Redesigning a minibinder for a STAS-like protein

The target is a STAS-like domain-containing protein from Clostridioides difficile.

Target sequence: MWKIFRNKTIRKKIRTDIINSIKKGEKVIFDFNGVSIISNSFADECFGKILEEMELQTLVNNTEFKDTNDNIRIIIKSVLRKY

Starting binder: METREERIRRILARAVRVAREARRRGRSVLIVEPPPTGGDPDDLTLFFGPSTERSIRELRRLLRRALRSPDAEVSLN

Here is the predicted structure of the unmutated complex.
Amino acid sequence: MWKIFRNKTIRKKIRTDIINSIKKGEKVIFDFNGVSIISNSFADECFGKILEEMELQTLVNNTEFKDTNDNIRIIIKSVLRKY
Amino acid sequence: METREERIRRILARAVRVAREARRRGRSVLIVEPPPTGGDPDDLTLFFGPSTERSIRELRRLLRRALRSPDAEVSLN
């Protein structure tokens, strides 16, 4: 079932759904087509804090970041490196 | 400047394309949609769901309802 998240305060809910999908053995694509900028806070809340619940290798093996620009890649790597 | 209708049609086309591509690889999809022009760049809209044929039909129906209503809010979790 598709879910839509429009509020900054519900990023924990999306993170939980991603974690649950990975735990069920499902791989997840993160599509950034048309996105020019994200904040460190967004990247940490959605992706970084996943690493409080699984190892980096598990996350990397079960996800794909698609259509990121260079700045977005730098931010995501920086956030994941903190864990 | 992109109208609300143009934005919803663009989101629909993007979501269907990405979900069908993900279906071939057996994946769920998080689609990150930037805010409209002039908005807070941190105010992203997120669409998350499985890439099954049923879920793609559900997504199409959801976005088409948004097109028919100028104030349509689709379900939040």
């Amino acid at each position: 079932m598709w879910k839509i998240f429009r509020n900054k305060t519900i990023r924990k809910k999306i993170r939980t759904d991603i974690i649950n999908s990975i735990k069920k053995g499902e791989k997840v694509i993160f599509d950034f087509n048309g996105v020019s900028i994200i904040s460190n806070s967004f990247a940490d809340e959605c992706f970084g804090k996943i690493l409080e619940e699984m190892e980096l290798q598990t996350l990397v093996n079960n996800t794909e970041f698609k259509d990121t620009n260079d700045n977005i890649r730098i931010i995501i790597k920086s956030v994941l490196r903190k864990y | 400047m992109e109208t609300r209708e143009e934005r919803i049609r663009r989101i629909l086309a993007r979501a269907v394309r990405v979900a069908r591509e993900a279906r071939r690889r057996g994946r769920s999809v998080l689609i990150v949609e930037p805010p409209p022009t002039g908005g807070d760049p941190d105010d992203l809209t997120l669409f998350f769901g499985p890439s099954t044929e049923r879920s793609i039909r559900e997504l199409r129906r959801l976005l088409r309802r948004a097109l028919r209503s100028p104030d349509a809010e689709v379900s939040l979790n």

The structures and binding effects described here, however plausible, are computed predictions rather than measurements.

1. Q: If we swap in S75R, does the binder hold the target any differently? A: Not really; predicted binding matches that of the parent, the best design so far. Loop residue S75 only grazes the target's I4. Arginine puts a positive charge near the target's like-charged K13, with no evident benefit, and is not kept.

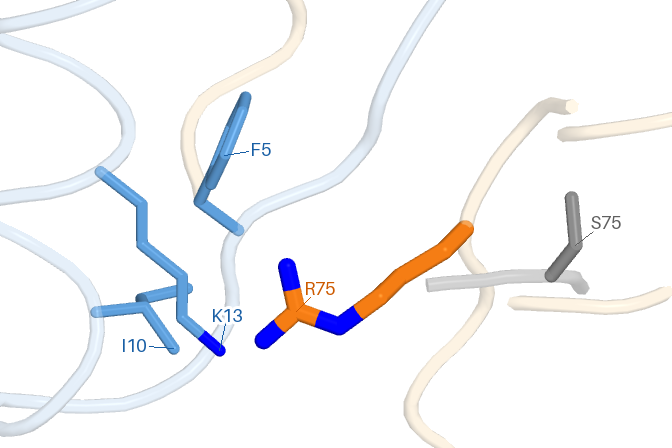
S75R near the target's F5, I10 and K13, with the old side chain gray, the new one orange and target residues blue. Each close-up shows one of several predicted models, with close polar atoms joined by dashes; the text follows the consensus of the predictions, so the two can differ.

2. Q: Does binding survive L46W and V74E intact? A: No, it is predicted to weaken sharply. In the binder's second strand, L46 nestles against the target's F5, I14 and F42. Tryptophan keeps those neighbors and reaches C46, but may crowd the site. In the loop, glutamate gives up valine's greasy contact with the target's I4. Either substitution could be responsible, and both are dropped.

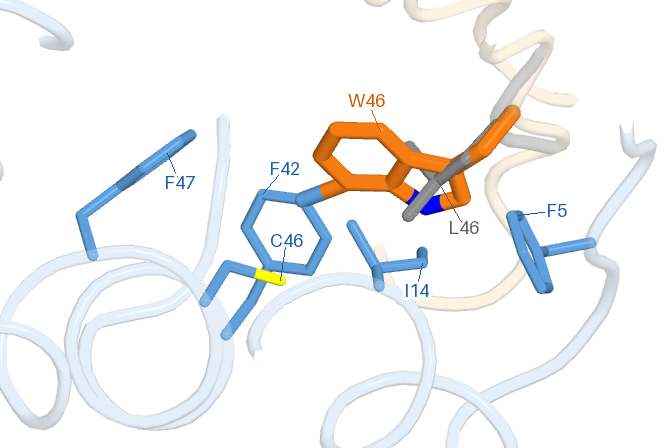
L46W among the target's F5, I14, F42, C46 and F47.

3. Q: Does R27A make the binder less effective? A: No, the prediction is more effective. Alanine at this loop position rests against the target's K27 and I29, just as arginine did, and the binder's R25 now touches I29 too. Removing a long, positive side chain beside a target lysine plausibly lets the surfaces settle together. This candidate becomes the parent.

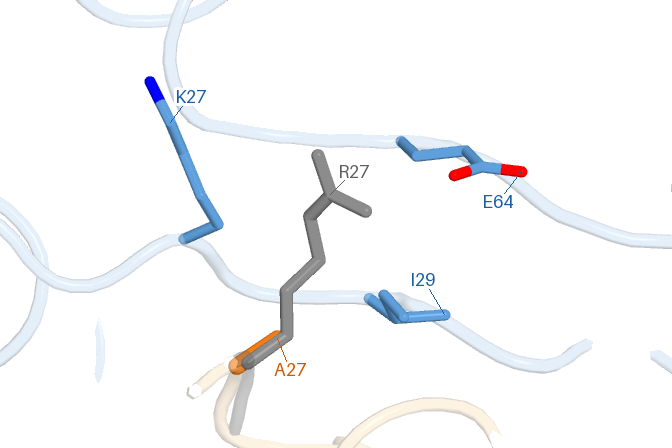
R27A beside the target's K27, I29 and E64.

4. Q: With L30E and P50E swapped in, does the binder's hold change? A: Yes, the predicted hold is far weaker, and no reliable bound arrangement emerges. In the parent's first strand, L30 lies against the target's I14, F30 and F47, while loop residue P50 touches the target's M1 and makes a backbone hydrogen bond to W2. Burying a charge among L30's oily neighbors is probably costly, but losing the proline may matter too. Neither is kept.

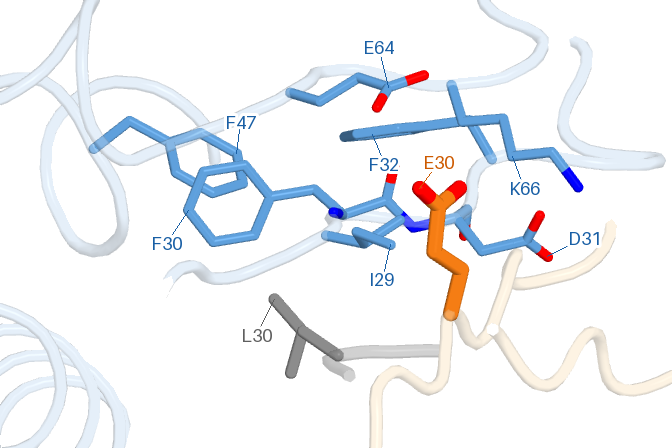
L30E laid onto the parent's pose, near the target's I29, F30, D31, F32 and F47.

5. Q: Does binding come through S28N and E58P intact? A: Yes, and it is predicted to improve. In the first strand, asparagine keeps serine's hydrogen bond to the target's E26 and its backbone pairing with K27 and I29, and adds a hydrogen bond to S21. Position 58, in the second helix, makes no lasting target contact either way, though the binder's I56 and A66 now touch the target's W2 and I4. The added bond or a shifted helix could explain the gain. Both substitutions join the parent.

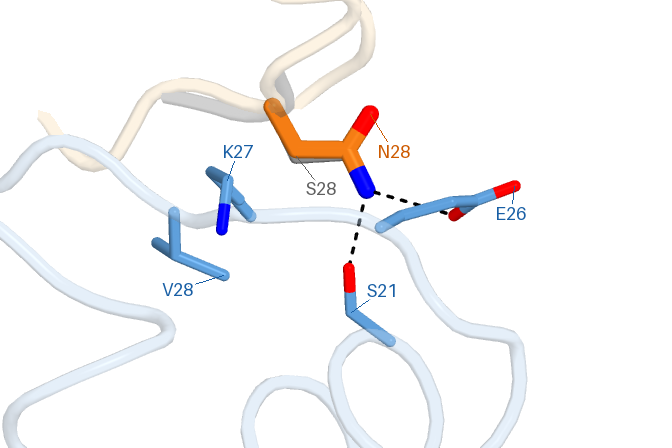
S28N with the target's S21, E26, K27 and V28.

6. Q: Does F48M render the binder less effective? A: No, it is predicted to be equally effective. In the second strand, F48 pairs its backbone with the target's K3 and leans on I14, D17 and V28. Methionine preserves all this and also reaches I18, suggesting that a flexible hydrophobic chain can stand in for the ring. The parent stays.

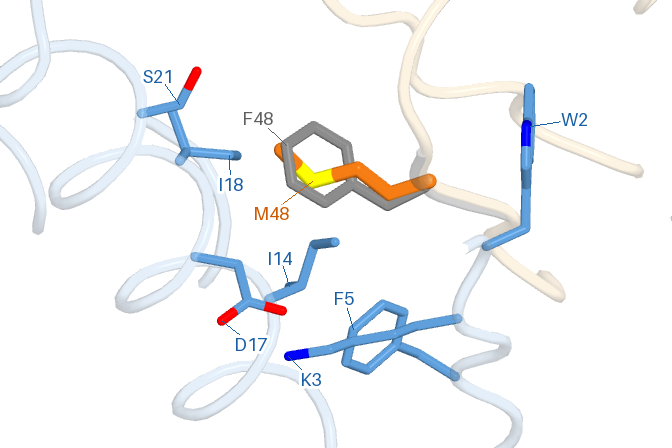
F48M beside the target's K3, F5, I14, D17 and I18.

7. Q: If we swap in F48M with E73D, does the binder hold on differently? A: Not really; the predicted hold is about the same. Methionine again covers the ring's patch and the target's I18. In the loop, E73 has no stable partner, and the shorter aspartate merely brushes the target's I4 and I10. Neither is adopted.

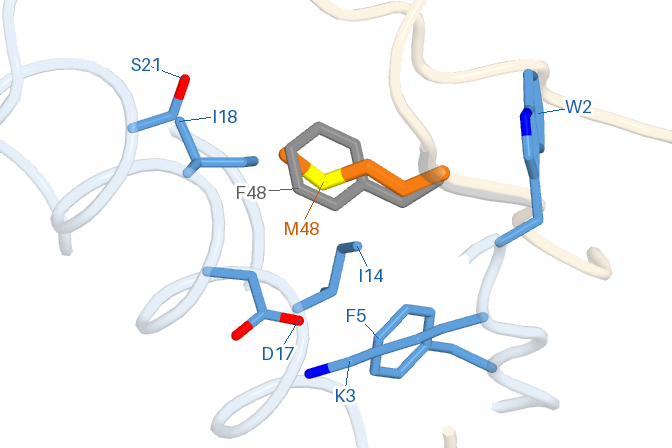
F48M, from the candidate with E73D, near the target's K3, I14, D17 and I18.

8. Q: Does binding survive F48M and S75V intact? A: No, it is predicted to weaken. This time methionine touches the target's D17 and I18 but misses I14 and V28, while the loop valine skims K3 and I4. Since F48M alone is neutral, suspicion falls on S75V or the combination. The parent stands.

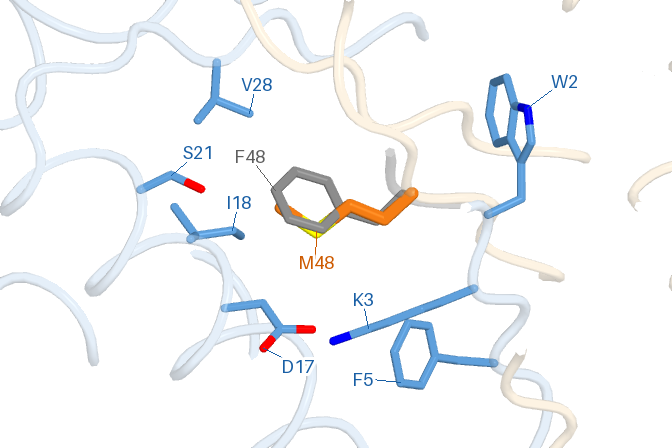
F48M, from the candidate with S75V, near the target's K3, D17, I18 and V28.

9. Q: Does S75V alone make the binder less effective? A: Yes, the prediction is less effective, so this substitution could account for the previous result. Neither serine nor valine holds a lasting target contact here. The binder's L30 and F48 slip from the target's F47 and V28, but the local contacts do not explain why. Serine stays.

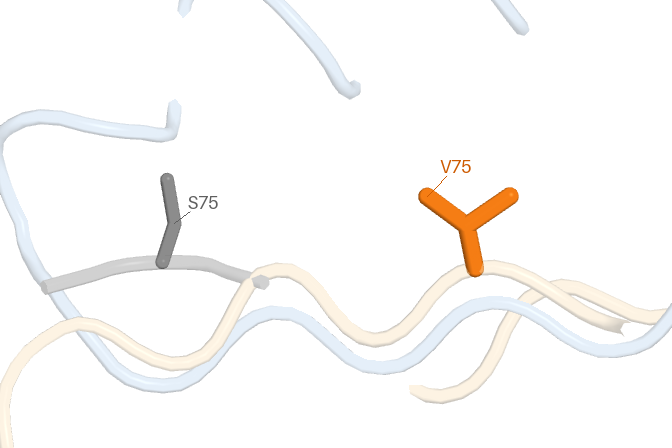
S75V, with the parent laid onto the new pose and no target residue close enough to draw.

10. Q: If we swap in N28Q and L30W, does the binder's grip change? A: Yes, its predicted grip is much weaker. Glutamine retains the hydrogen bonds to the target's S21 and E26. Tryptophan leaves the target's F47 and spreads onto F5, D17 and I18, while the neighboring binder residues V29 and I31 lose the target's W2. The large ring may be displacing the strand, though the substitutions are not tested separately. Both are discarded.

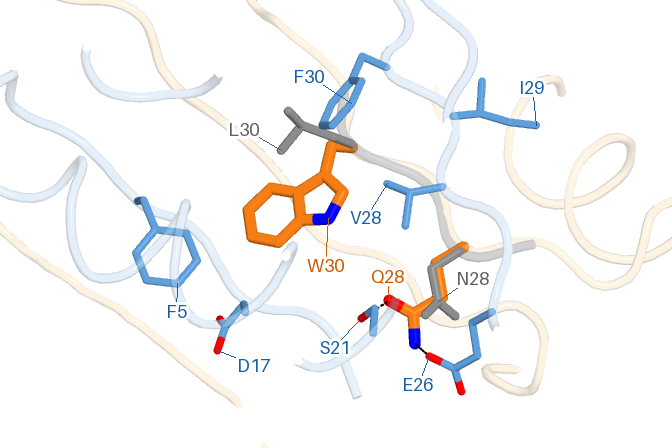
L30W and N28Q with the target's F5, D17, S21, E26 and F30.

11. Q: Does binding survive S69N intact? A: Yes, it is predicted to be about unchanged. Loop residue S69 has no regular target partner, whereas the asparagine's backbone forms a hydrogen bond with the target's R6. An exposed bond like this may gain little over bonding to water. The parent is retained.

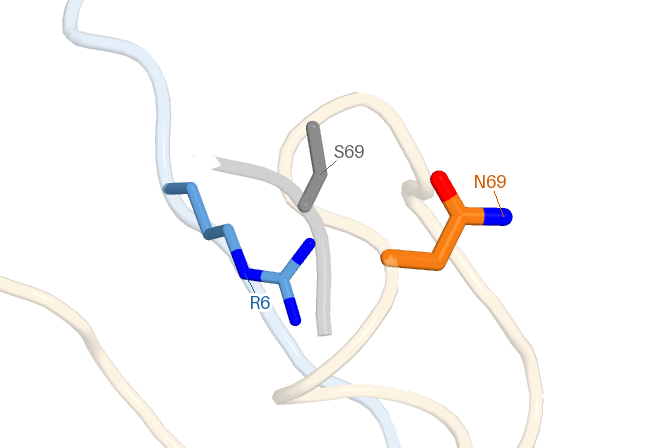
S69N beside the target's R6.

12. Q: Do V32N and D71T render the binder less effective? A: Yes, far less in the prediction, which finds no trustworthy pose. The parent's V32, in the first strand, pairs its backbone with the target's D31 and tucks against F32 and V35. Loop residue D71 only grazes the target's R6. A polar amide in valine's hydrophobic niche is the likelier problem, but that is unproven. Neither is kept.

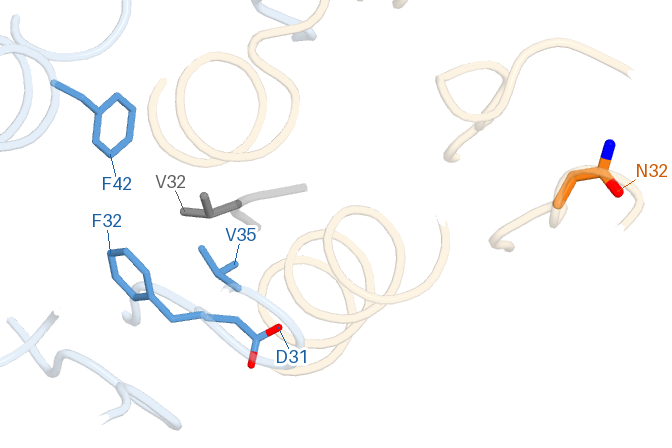
V32N laid onto the parent's pose, near the target's D31, F32, V35 and F42.

13. Q: With A27W and S75R swapped in, does the binder hold on differently? A: Yes, it is predicted to hold less well. Tryptophan extends alanine's footprint from the target's K27 and I29 onto V28, T63 and E64, while R75 finds no lasting partner. S75R was neutral on the starting design and trimming position 27 helped, so bulk at 27 is the more probable cause. The parent stays.

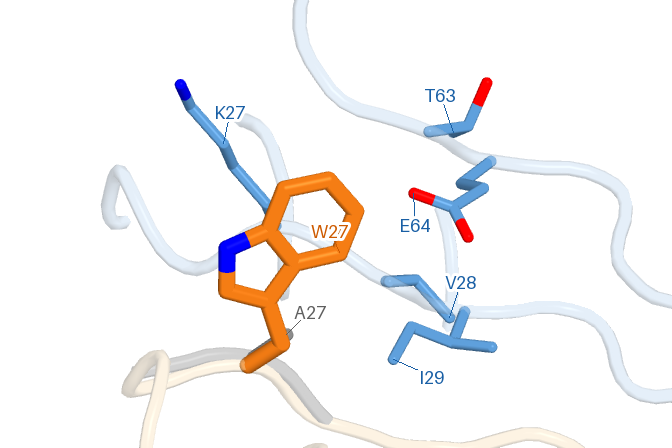
A27W against the target's K27, V28, I29, T63 and E64.

14. Q: Does binding come through V74A intact? A: Yes, intact as far as the prediction goes. This loop valine touched the target's I4 in the starting design but has no persistent contact in the current parent. Alanine has none either, so little seems at stake, and valine is retained.

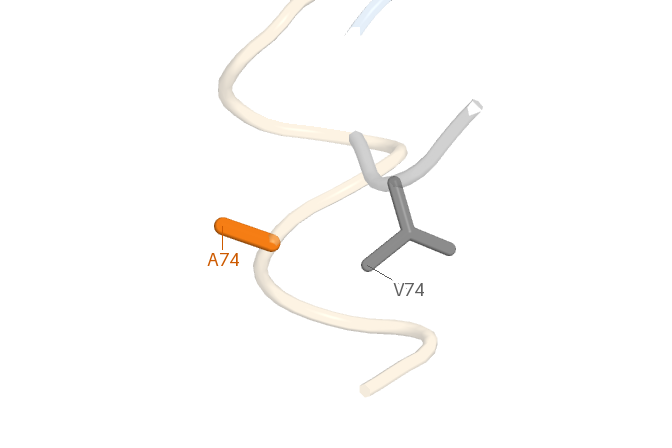
V74A, with the parent laid onto the new pose and no target residue near enough to show.

15. Q: Does R17Q make the binder less effective? A: No, it is predicted to be just as effective. Glutamine removes a positive charge in the first helix near the target's K66. However, the binder's R14 then approaches K66 itself, gaining a salt bridge to the target's D67 and losing hydrogen bonds to the backbone of D31 and N33. These effects may cancel, and the parent stands.

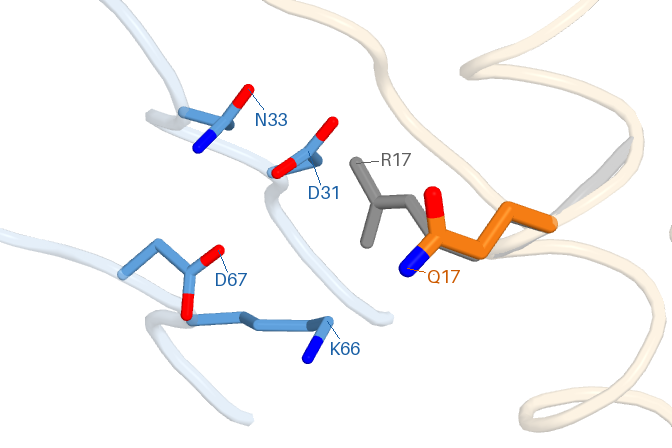
R17Q near the target's D31, N33, K66 and D67.

16. Q: If we swap in V32Y, does the binder's hold change? A: Yes, the predicted hold drops steeply. Tyrosine keeps the backbone pairing with the target's D31 and the contact with F32, but leaves V35 and pushes in among F30, F42 and F47. Along with the asparagine candidate, this suggests a niche suited to something both compact and nonpolar. Valine stays.

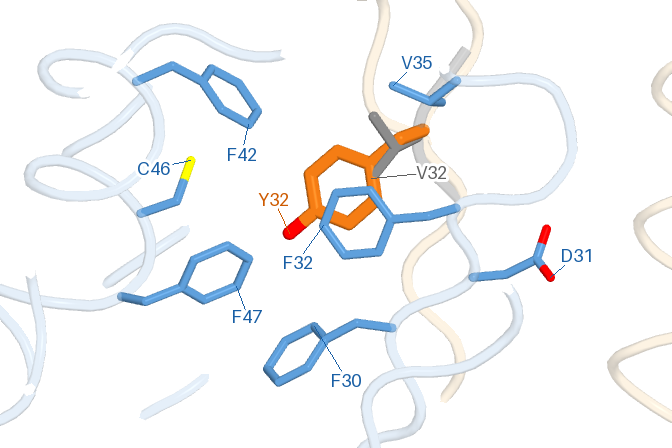
V32Y among the target's F30, F32, V35, F42 and F47.

17. Q: Does binding survive R25K and F48P intact? A: No, it is predicted to weaken greatly. In the first helix, lysine maintains arginine's salt bridge to the target's E64. Proline at 48 loses the backbone pairing with the target's K3 and the contacts with I14, D17 and V28, only brushing M1 and W2. Proline has no backbone NH to donate, making it the likely cause, though it is not tested alone. Both are dropped.

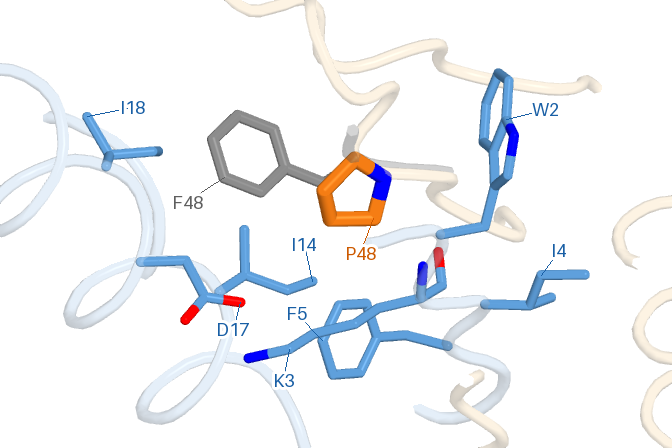
F48P near the target's W2, K3, I14 and D17.

18. Q: Does L46Y render the binder less effective? A: Yes, much less effective by prediction. Tyrosine keeps the backbone pairing with the target's F5 and still touches I14 and F42, but loses R11. The binder's F48 also comes away from the target's I14 and V28, suggesting that the rigid ring disturbs the packing along this strand. Leucine stays.

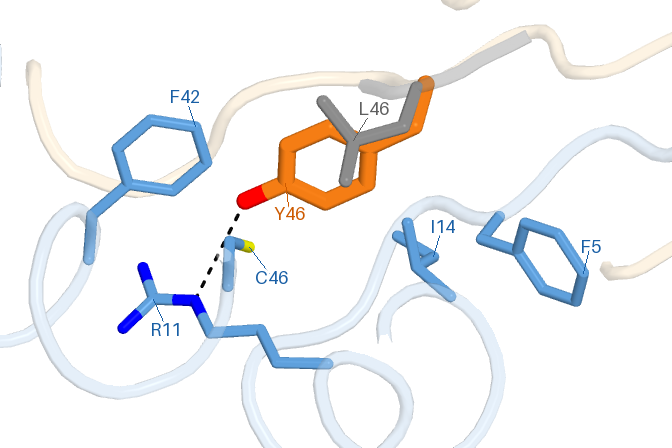
L46Y with the target's F5, R11, I14, F42 and C46.

19. Q: If we swap in L46W alone, does the binder hold on differently? A: Yes, its predicted hold is far weaker. Tryptophan reaches the target's C46 and F47 but loses R11, and the binder's L30 no longer touches F47. As with tyrosine, the ring seems too large for leucine's place. It may also have been enough to sink the earlier pairing with V74E. The parent is unchanged.

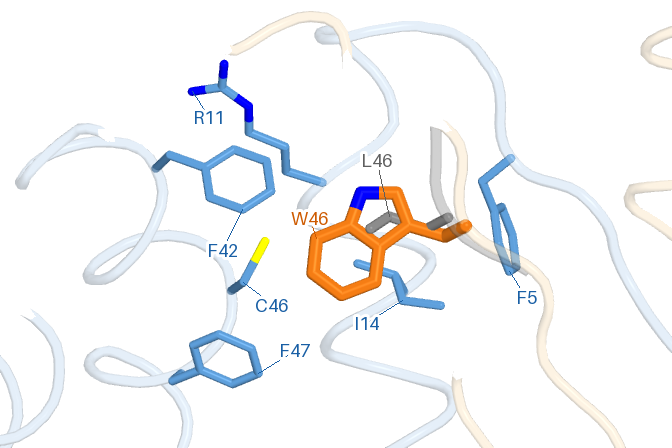
L46W with the target's F5, R11, I14, F42, C46 and F47.

The best design carries R27A, S28N and E58P, and is predicted to bind far better than the start, with a confidently modelled interface.

Final binder: METREERIRRILARAVRVAREARRRGANVLIVEPPPTGGDPDDLTLFFGPSTERSIRPLRRLLRRALRSPDAEVSLN

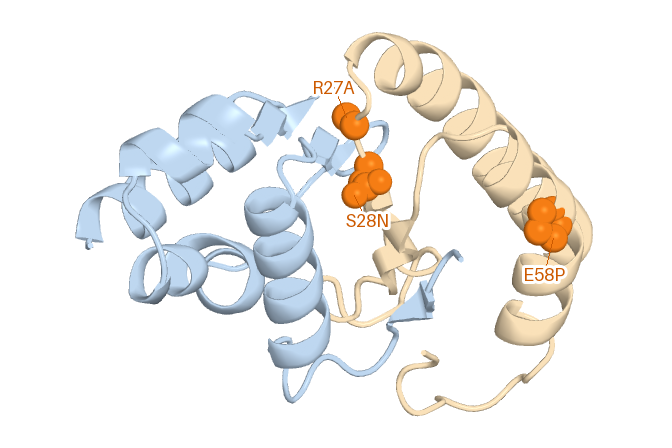
The final complex, with the target pale blue, the binder pale orange and side chains that differ from the start as orange spheres.

The predictions favor a binder that pairs its backbone with two target segments, K27 to D31 and K3 to F5, and fills the hydrophobic surface between them with closely fitting side chains. That means leucine at binder positions 30 and 46, facing the target's I14 and nearby phenylalanines, and a compact valine at 32, against the target's F32 and V35. Position 48 accepts phenylalanine or methionine. The binder's V29, I31, F47, I56 and L59 supply further nonpolar cover for the target's W2.

At the rim, the predictions favor a small residue at 27 and an asparagine at 28 that reaches the target's S21 and E26, although its benefit cannot be separated from that of proline 58. The binder's R14, E21, R25 and D40 meet opposite charges on the target's D31, K66, E64 and K8.

The clearest things to avoid are aromatic rings at binder positions 32 and 46, along with valine at 75. Paired substitutions also argue against charge or bulk at 30, a polar residue at 32, bulk at 27 and proline at 48. On this target, the predictions reward a side chain that fits over one that simply touches more.